# Designing a nanobody against FraH

Our target is FraH, a cyanobacterial protein, and the chain we work with may be just one domain of it.

Target sequence: MEMPQGLEIIHIGKPNEQIPPDLDVSGLPDADVVSRIHADIRNEAGIFYIEDVGSSNGTYINYNALSPGNRHRLRPGDRISLGKGDLVTFIFQLS

The binder starts as this nanobody, numbered sequentially along its chain: QVQLQESGGGLVQPGGSLRLSCAASGTGVTLDKMGWYRQAPGKERELVASIFGRPLKLYAESVEGRFTISRDNVKNTLYLQMNSLKPEDTAMYYCRDLKTNSWGQGTQVTVSS

Modelled complex:
């Protein structure tokens, strides 16, 4: 049985020298609103949380701002937007 | 180095379905962090779906509920099941290994009546 290795934390952002992103959004439309070190999705015993880790333009869950440093427990169907303007958006799902 | 080869594209009518495959080969292939991207003519490339370990998936809002990303670690193959296809889904589809930042060559999907 294969265990997920290095997947306790999914770093979301753009290339940088400090914390390379696991989900690199560079090259996507409107990626300018996304910080290089933007948000993390963390798996803790099968429960997923998202945290804004210091973005310039914020992280929004179902249209509500997520306060930096606070964690939101993700549920299937949650809408995640990175930065202002609702321009870089994903839907969280579990298979 | 990971090498990726997409297949399964084609011409399909609106409302139809396609399954894209991305065969991965090379040293250290795990499929732990993978994504499908697309690029329509004259547009920038966009993320369609990504998969991280078991069972986390992220989908573009425009495809959620219609597309499903999955993988087969025995075959080292990533899939994109595409249902209820629309003309707006017409694009070149690329798979990407997010761990190595490796891209496939792409497979064309054309949805027209």
């Amino acid at each position: 049985m294969e265990m997920p290795q290095g997947l306790e934390i999914i770093h979301i952002g753009k290339p940088n020298e400090q914390i390379p992103p696991d989900l690199d959004v560079s090259g996507l439309p409107d990626a300018d609103v996304v910080s290089r070190i933007h948000a993390d999705i963390r798996n803790e015993a099968g429960i997923f949380y998202i945290e804004d880790v210091g973005s310039s333009n914020g992280t929004y869950i179902n249209y509500n701002a997520l306060s930096p440093g606070n964690r939101h427990r993700l549920r299937p169907g949650d809408r995640i937007s990175l930065g202002k303007g609702d321009l870089v958006t994903f839907i969280f799902q579990l298979s | 180095q990971v090498q990726l080869q997409e297949s399964g594209g084609g011409l399909v009518q609106p409302g139809g379905s396609l399954r894209l495959s991305c065969a991965a080969s090379g040293t250290g292939v795990t499929l732990d962090k993978m994504g499908w991207y697309r690029q329509a003519p004259g547009k920038e490339r966009e993320l369609v779906a990504s998969i991280f370990g078991r069972p986390l998936k992220l989908y573009a809002e425009s495809v959620e509920g219609r597309f499903t990303i999955s993988r087969d670690n025995v075959k080292n193959t990533l899939y994109l099941q595409m249902n209820s296809l629309k003309p707006e889904d017409t694009a070149m589809y690329y798979c990407r290994d997010l761990k190595t930042n490796s891209w496939g060559q792409g497979t064309q999907v054309t949805v027209s009546s």

The site combines hydrophobic target residues, including I10, L23, I41, F48, F90 and F92, with the acidic D22 and D24. The nanobody's CDR2 pairs backbone to backbone with target I91, Q93 and S95. All structures and binding outcomes here are computed predictions, not laboratory measurements. We build each variant on the running best and compare the two.

## 1. R54K+K57L

Looking at R54K+K57L, the predicted binding verdict is favorable. In CDR2, binder R54 only grazes target E2 and P4, and lysine makes no lasting contact. Leucine at 57 keeps the backbone hydrogen bond to target Q93 and the packing against Q93 and S95, while binder L58 gains target F90. That extra hydrophobic contact may help, though we cannot separate the substitutions. We carry both forward.

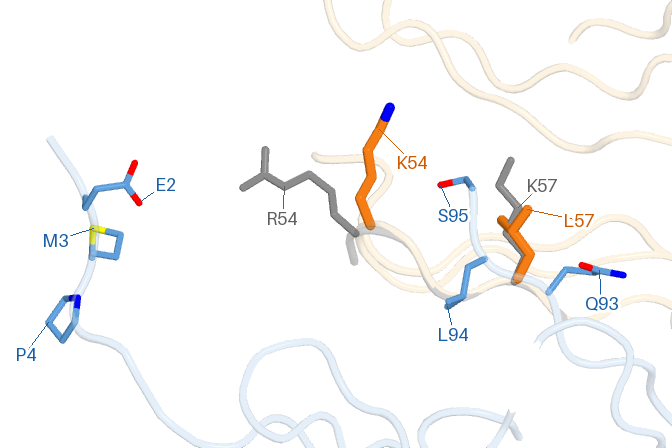
R54K+K57L near target E2, P4, Q93 and S95, with old side chains gray, new ones orange and target residues blue. Each close-up shows one of several predicted models, with close polar atoms joined by dashes; only those that persist from model to model count as bonds in the text.

## 2. P55N+L98Y

For this binder, P55N+L98Y is predicted to help binding. Asparagine keeps the backbone bond to target S95 but gives up proline's packing on target F48 and L94. In CDR3, leucine scarcely reaches target D22, whereas tyrosine rests against target L23, plausibly covering more nonpolar surface. Both join the running best.

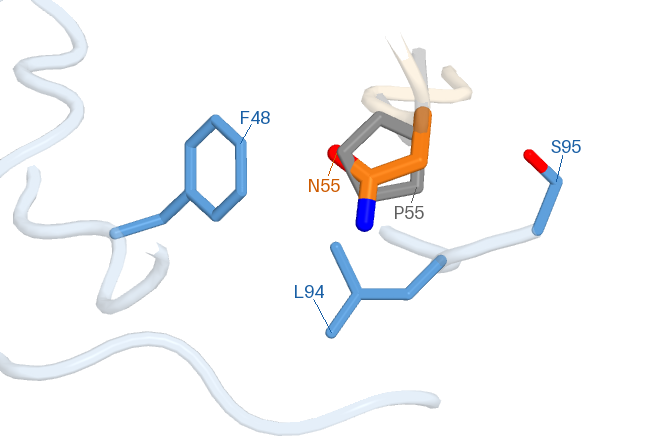
P55N beside target F48, L94 and S95.

## 3. F52V+Y98D

Should F52V+Y98D be made, we expect recognition of the target to deteriorate. Binder F52 spans target I10, D22 and L23; the smaller valine loses D22. Aspartate at 98 abandons target L23 and brings a negative charge near the acidic D22. Either could hurt, and we keep neither.

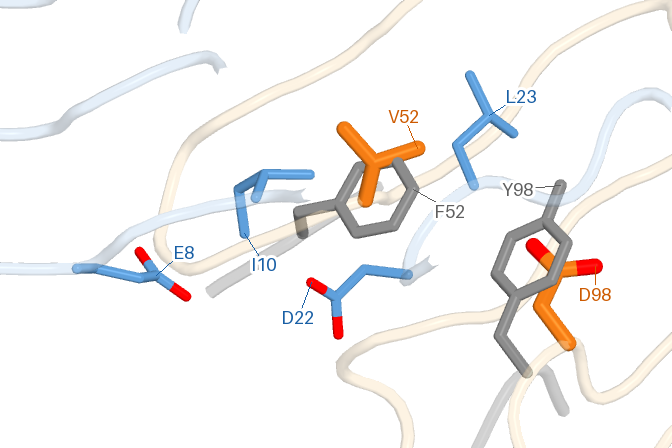
F52V+Y98D with target I10, D22 and L23.

## 4. L57F+Y98D

Our model suggests that L57F+Y98D greatly hinders recognition. Aspartate again loses target L23, and binder N55 again stops packing on target S95. Phenylalanine meets the same target residues as leucine, Q93, L94 and S95, so the contacts do not explain the larger drop.

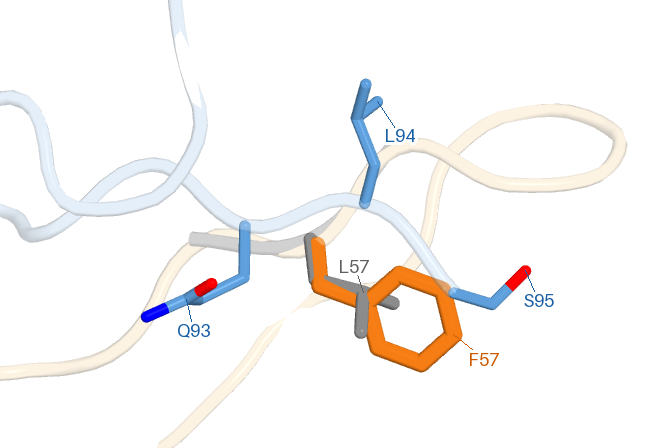
L57F alongside target Q93, L94 and S95.

## 5. L58M+Y59R

Introduced into this binder, L58M+Y59R is a major predicted setback. Methionine keeps leucine's partners, target I41, F90 and F92, and adds I80. Arginine preserves the backbone bond to target I91 but loses tyrosine's packing on Q93. It may also sit poorly near the positively charged target R79, though that is conjecture.

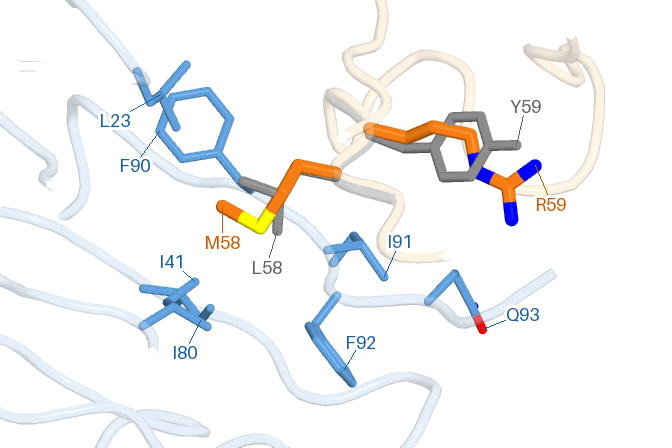
L58M+Y59R among target I41, I80, F90, I91, F92 and Q93.

## 6. L58Y+Y59F

Looking at L58Y+Y59F, the computed verdict is strongly unfavorable. The nanobody shifts to another pose. Tyrosine at 58 leaves target I41 and F92, lying against L28 and F90, and position 59 loses its backbone bond to target I91. Perhaps the hydrophobic patch cannot accommodate a hydroxyl group at 58.

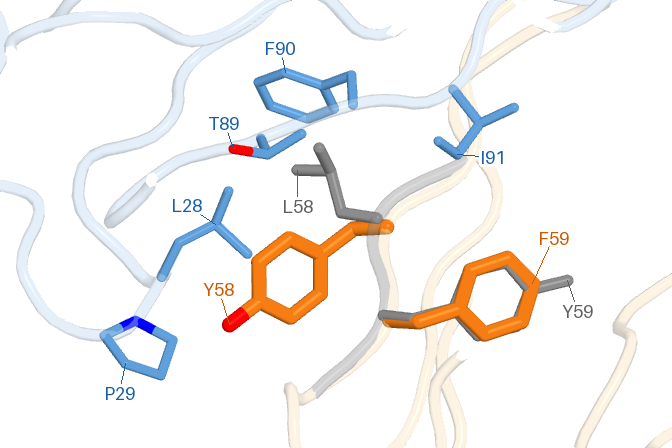
L58Y+Y59F near target L28, F90 and I91, with the old binder laid onto the new pose.

## 7. N55R+L56Y

For this binder, N55R+L56Y is expected to hinder binding. Arginine keeps the backbone bond to target S95 and moves its packing to L94. Tyrosine retains leucine's contacts with target I41 and F48, adds I10, and hydrogen-bonds to the backbone of target L7 and N43. These added contacts leave the decline unexplained.

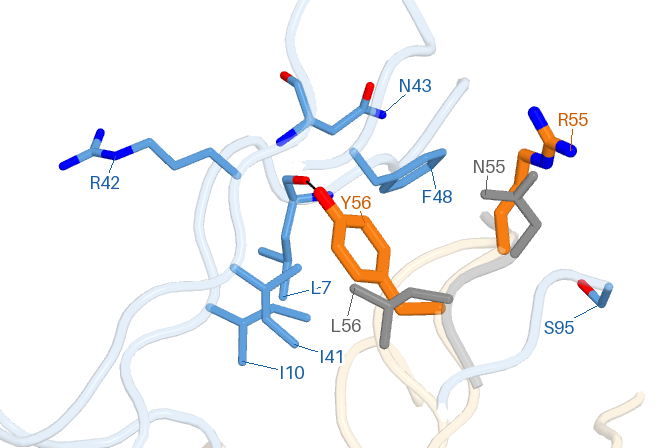
N55R+L56Y with target L7, I10, I41, N43, F48 and S95.

## 8. L57K+Y98R

Should L57K+Y98R be made, predicted recognition will worsen. Restoring lysine trades packing on target L94 and S95 for a hydrogen bond to S95. Arginine at 98 might seem suited to the target's aspartates, yet it only brushes D22, L23 and D24, and binder R96 loses its salt bridge to target D24.

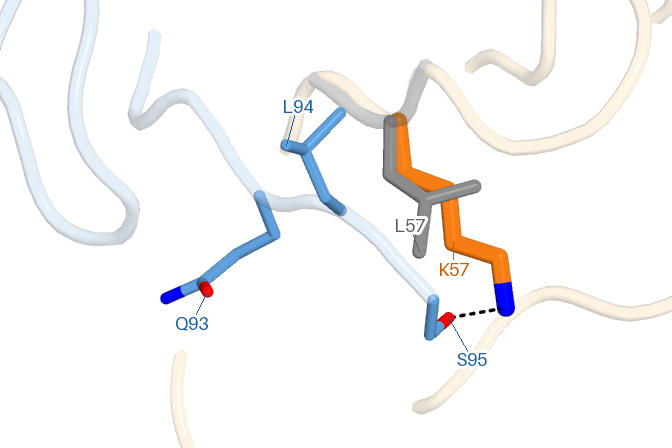
L57K beside target Q93, L94 and S95.

## 9. L57S+Y98K

Our model suggests that L57S+Y98K weakens recognition. Serine hydrogen-bonds to target S95 but loses all of leucine's packing, and lysine gives up target L23. Binder L58 loses target F90, and the bridge from binder R96 to target D24 disappears again. Polar residues seem poor replacements for this pair.

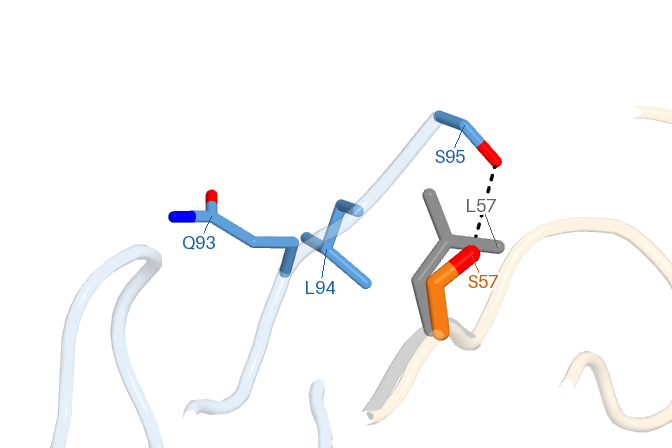
L57S beside target Q93, L94 and S95.

## 10. L58F+Y98F

Introduced into this binder, L58F+Y98F is roughly neutral for predicted binding. Phenylalanine at 58 keeps target I41, F90 and F92 and adds L23, while the ring at 98 moves from target L23 to D24. A purely nonpolar ring appears tolerable at 58, but the running best stands.

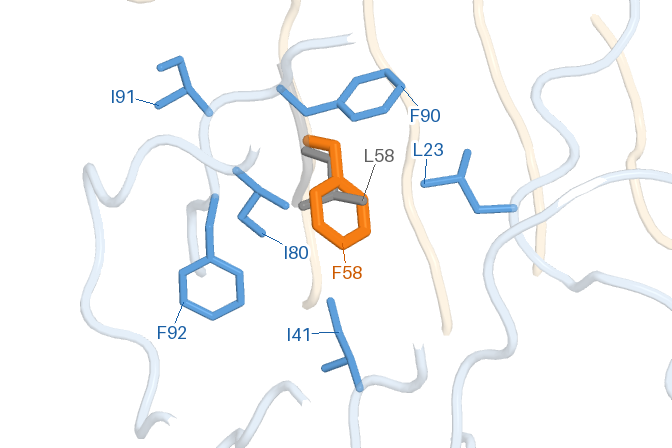
L58F among target L23, I41, F90 and F92.

## 11. G53H+N55Q

Looking at G53H+N55Q, the modelled verdict is about neutral. Histidine reaches target E8, where glycine has no steady partner. Glutamine keeps the backbone bond to target S95 and packs on F48 instead of S95. These contacts bring no clear gain, so we keep neither substitution.

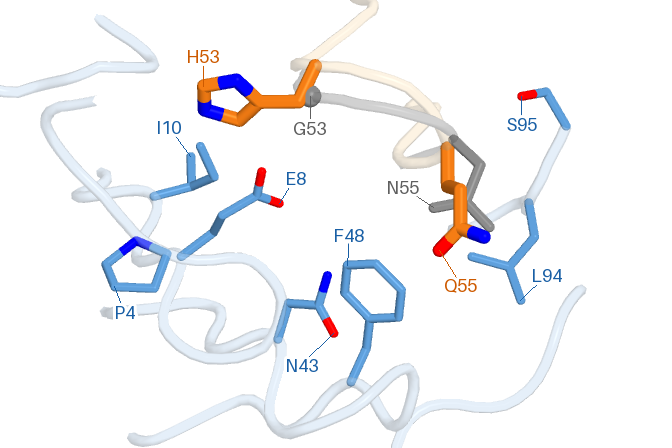
G53H+N55Q near target E8, F48 and S95.

## 12. F52W+Y59G

For this binder, F52W+Y59G is close to binding-neutral in the prediction. Tryptophan covers target I10, D22 and L23, just as phenylalanine does. Glycine loses the packing on target Q93 but keeps the backbone bond to I91, and binder R96 loses its salt bridge. The backbone at 59 may matter more than its ring. The running best stays.

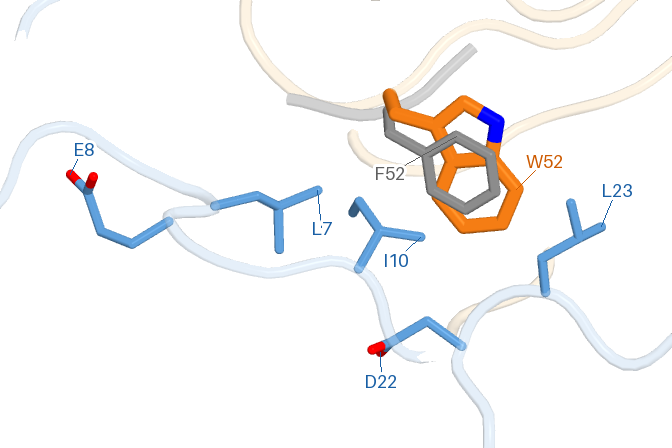
F52W against target I10, D22 and L23.

## 13. L56Y+L57F

Should L56Y+L57F be made, we expect recognition to deteriorate sharply. Tyrosine adds target I10 and F92 to leucine's I41 and F48, and phenylalanine leaves the contacts at 57 unchanged. Contacts offer no explanation, but both variants containing L57F fall far, which casts suspicion on that ring.

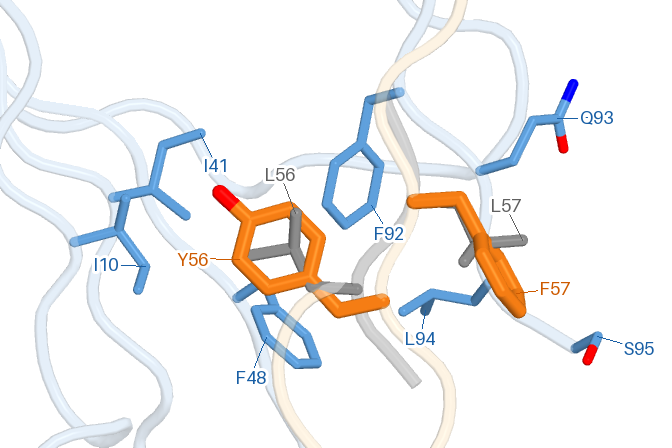
L56Y+L57F with target I10, I41, F48, F92, Q93 and S95.

## 14. D32V+L56M

Our model suggests that D32V+L56M enhances recognition. In CDR1, aspartate has no steady partner, while valine settles against target Q5 and L7. Methionine extends leucine's contacts with target I41 and F48 to I10 and F92. Tyrosine can reach those too, so a flexible, nonpolar chain may simply fit better, though valine could account for the gain. We carry both forward.

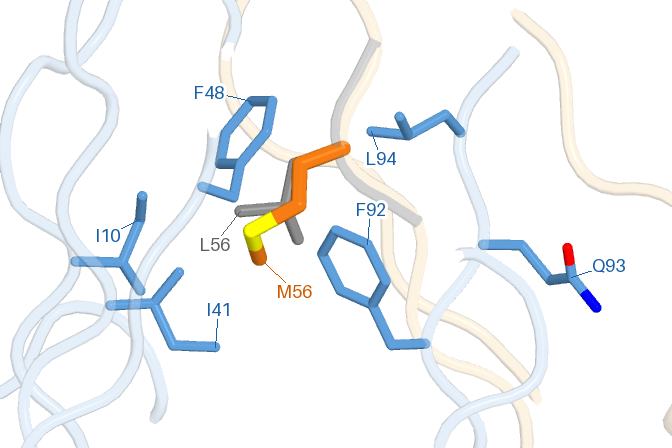
L56M among target I10, I41, F48 and F92.

## 15. F52N+L58K

Introduced into this binder, F52N+L58K is a severe predicted setback. Before the change, binder F52 lies against target L7, I10, D22 and L23, and binder L58 against target F90 and F92. Afterwards, the nanobody has no reliable placement. Burying an amide and a charge against this largely oily surface is probably too costly.

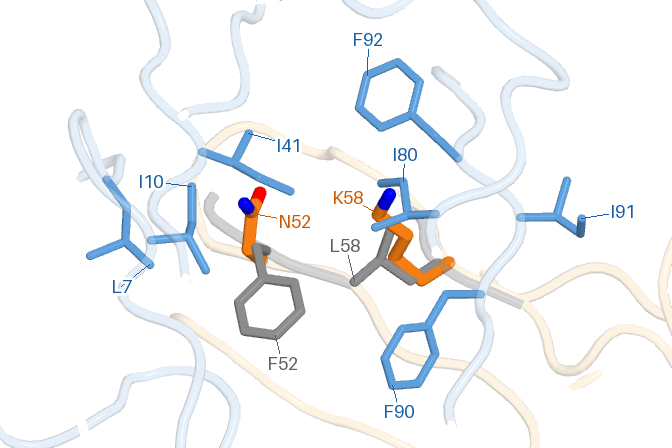
F52N+L58K near target L7, I10, F90 and F92, with the variant laid onto the earlier design's pose.

## 16. V32H+F52L

Looking at V32H+F52L, the predicted verdict is unfavorable. Histidine loses valine's hold on target Q5 and L7. Leucine keeps only target I10, giving up L7, D22 and L23. Packing shrinks at both positions, which likely explains the decline.

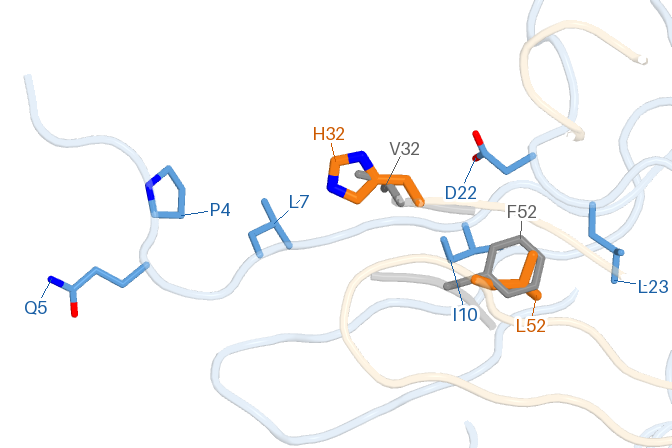
V32H+F52L near target Q5, L7, I10, D22 and L23.

## What this target wants

The overall best is variant 14, carrying D32V+R54K+P55N+L56M+K57L+L98Y. Its interface is confidently modelled, and its predicted binding is far better than the starting design's.

Final sequence: QVQLQESGGGLVQPGGSLRLSCAASGTGVTLVKMGWYRQAPGKERELVASIFGKNMLLYAESVEGRFTISRDNVKNTLYLQMNSLKPEDTAMYYCRDYKTNSWGQGTQVTVSS

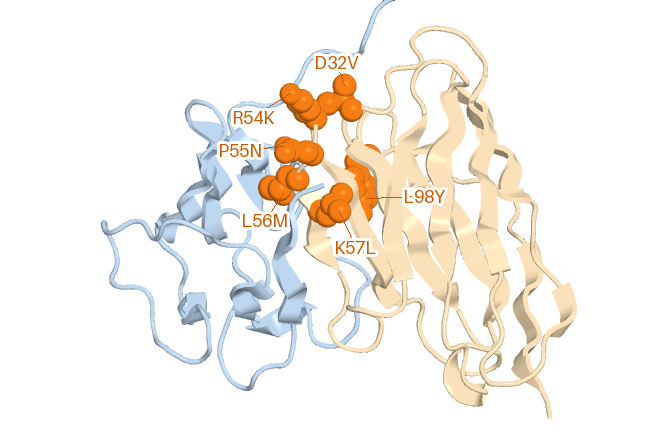
The final complex, with the target pale blue, the binder pale orange and side chains that differ from the start as orange spheres.

The predictions favor a CDR2 whose backbone at 55, 57 and 59 pairs with target S95, Q93 and I91, and whose side chains cover the hydrophobic patch. That means a large aromatic at binder position 52, methionine at 56, leucine at 57, and leucine or phenylalanine at 58. They also favor valine at 32 against target L7 and tyrosine at 98 against target L23. Because substitutions come in pairs, each individual preference is an inference.

Around this core, binder K33, R96 and E61 form salt bridges with target D22, D24 and R79, and binder Y37 and L47 cover target L28, though no variant tests these positions.

The predictions disfavor smaller residues at 52, tyrosine at 56, phenylalanine or polar residues at 57, tyrosine or lysine at 58, and charge at 98. Extra contacts alone do not guarantee better predicted binding.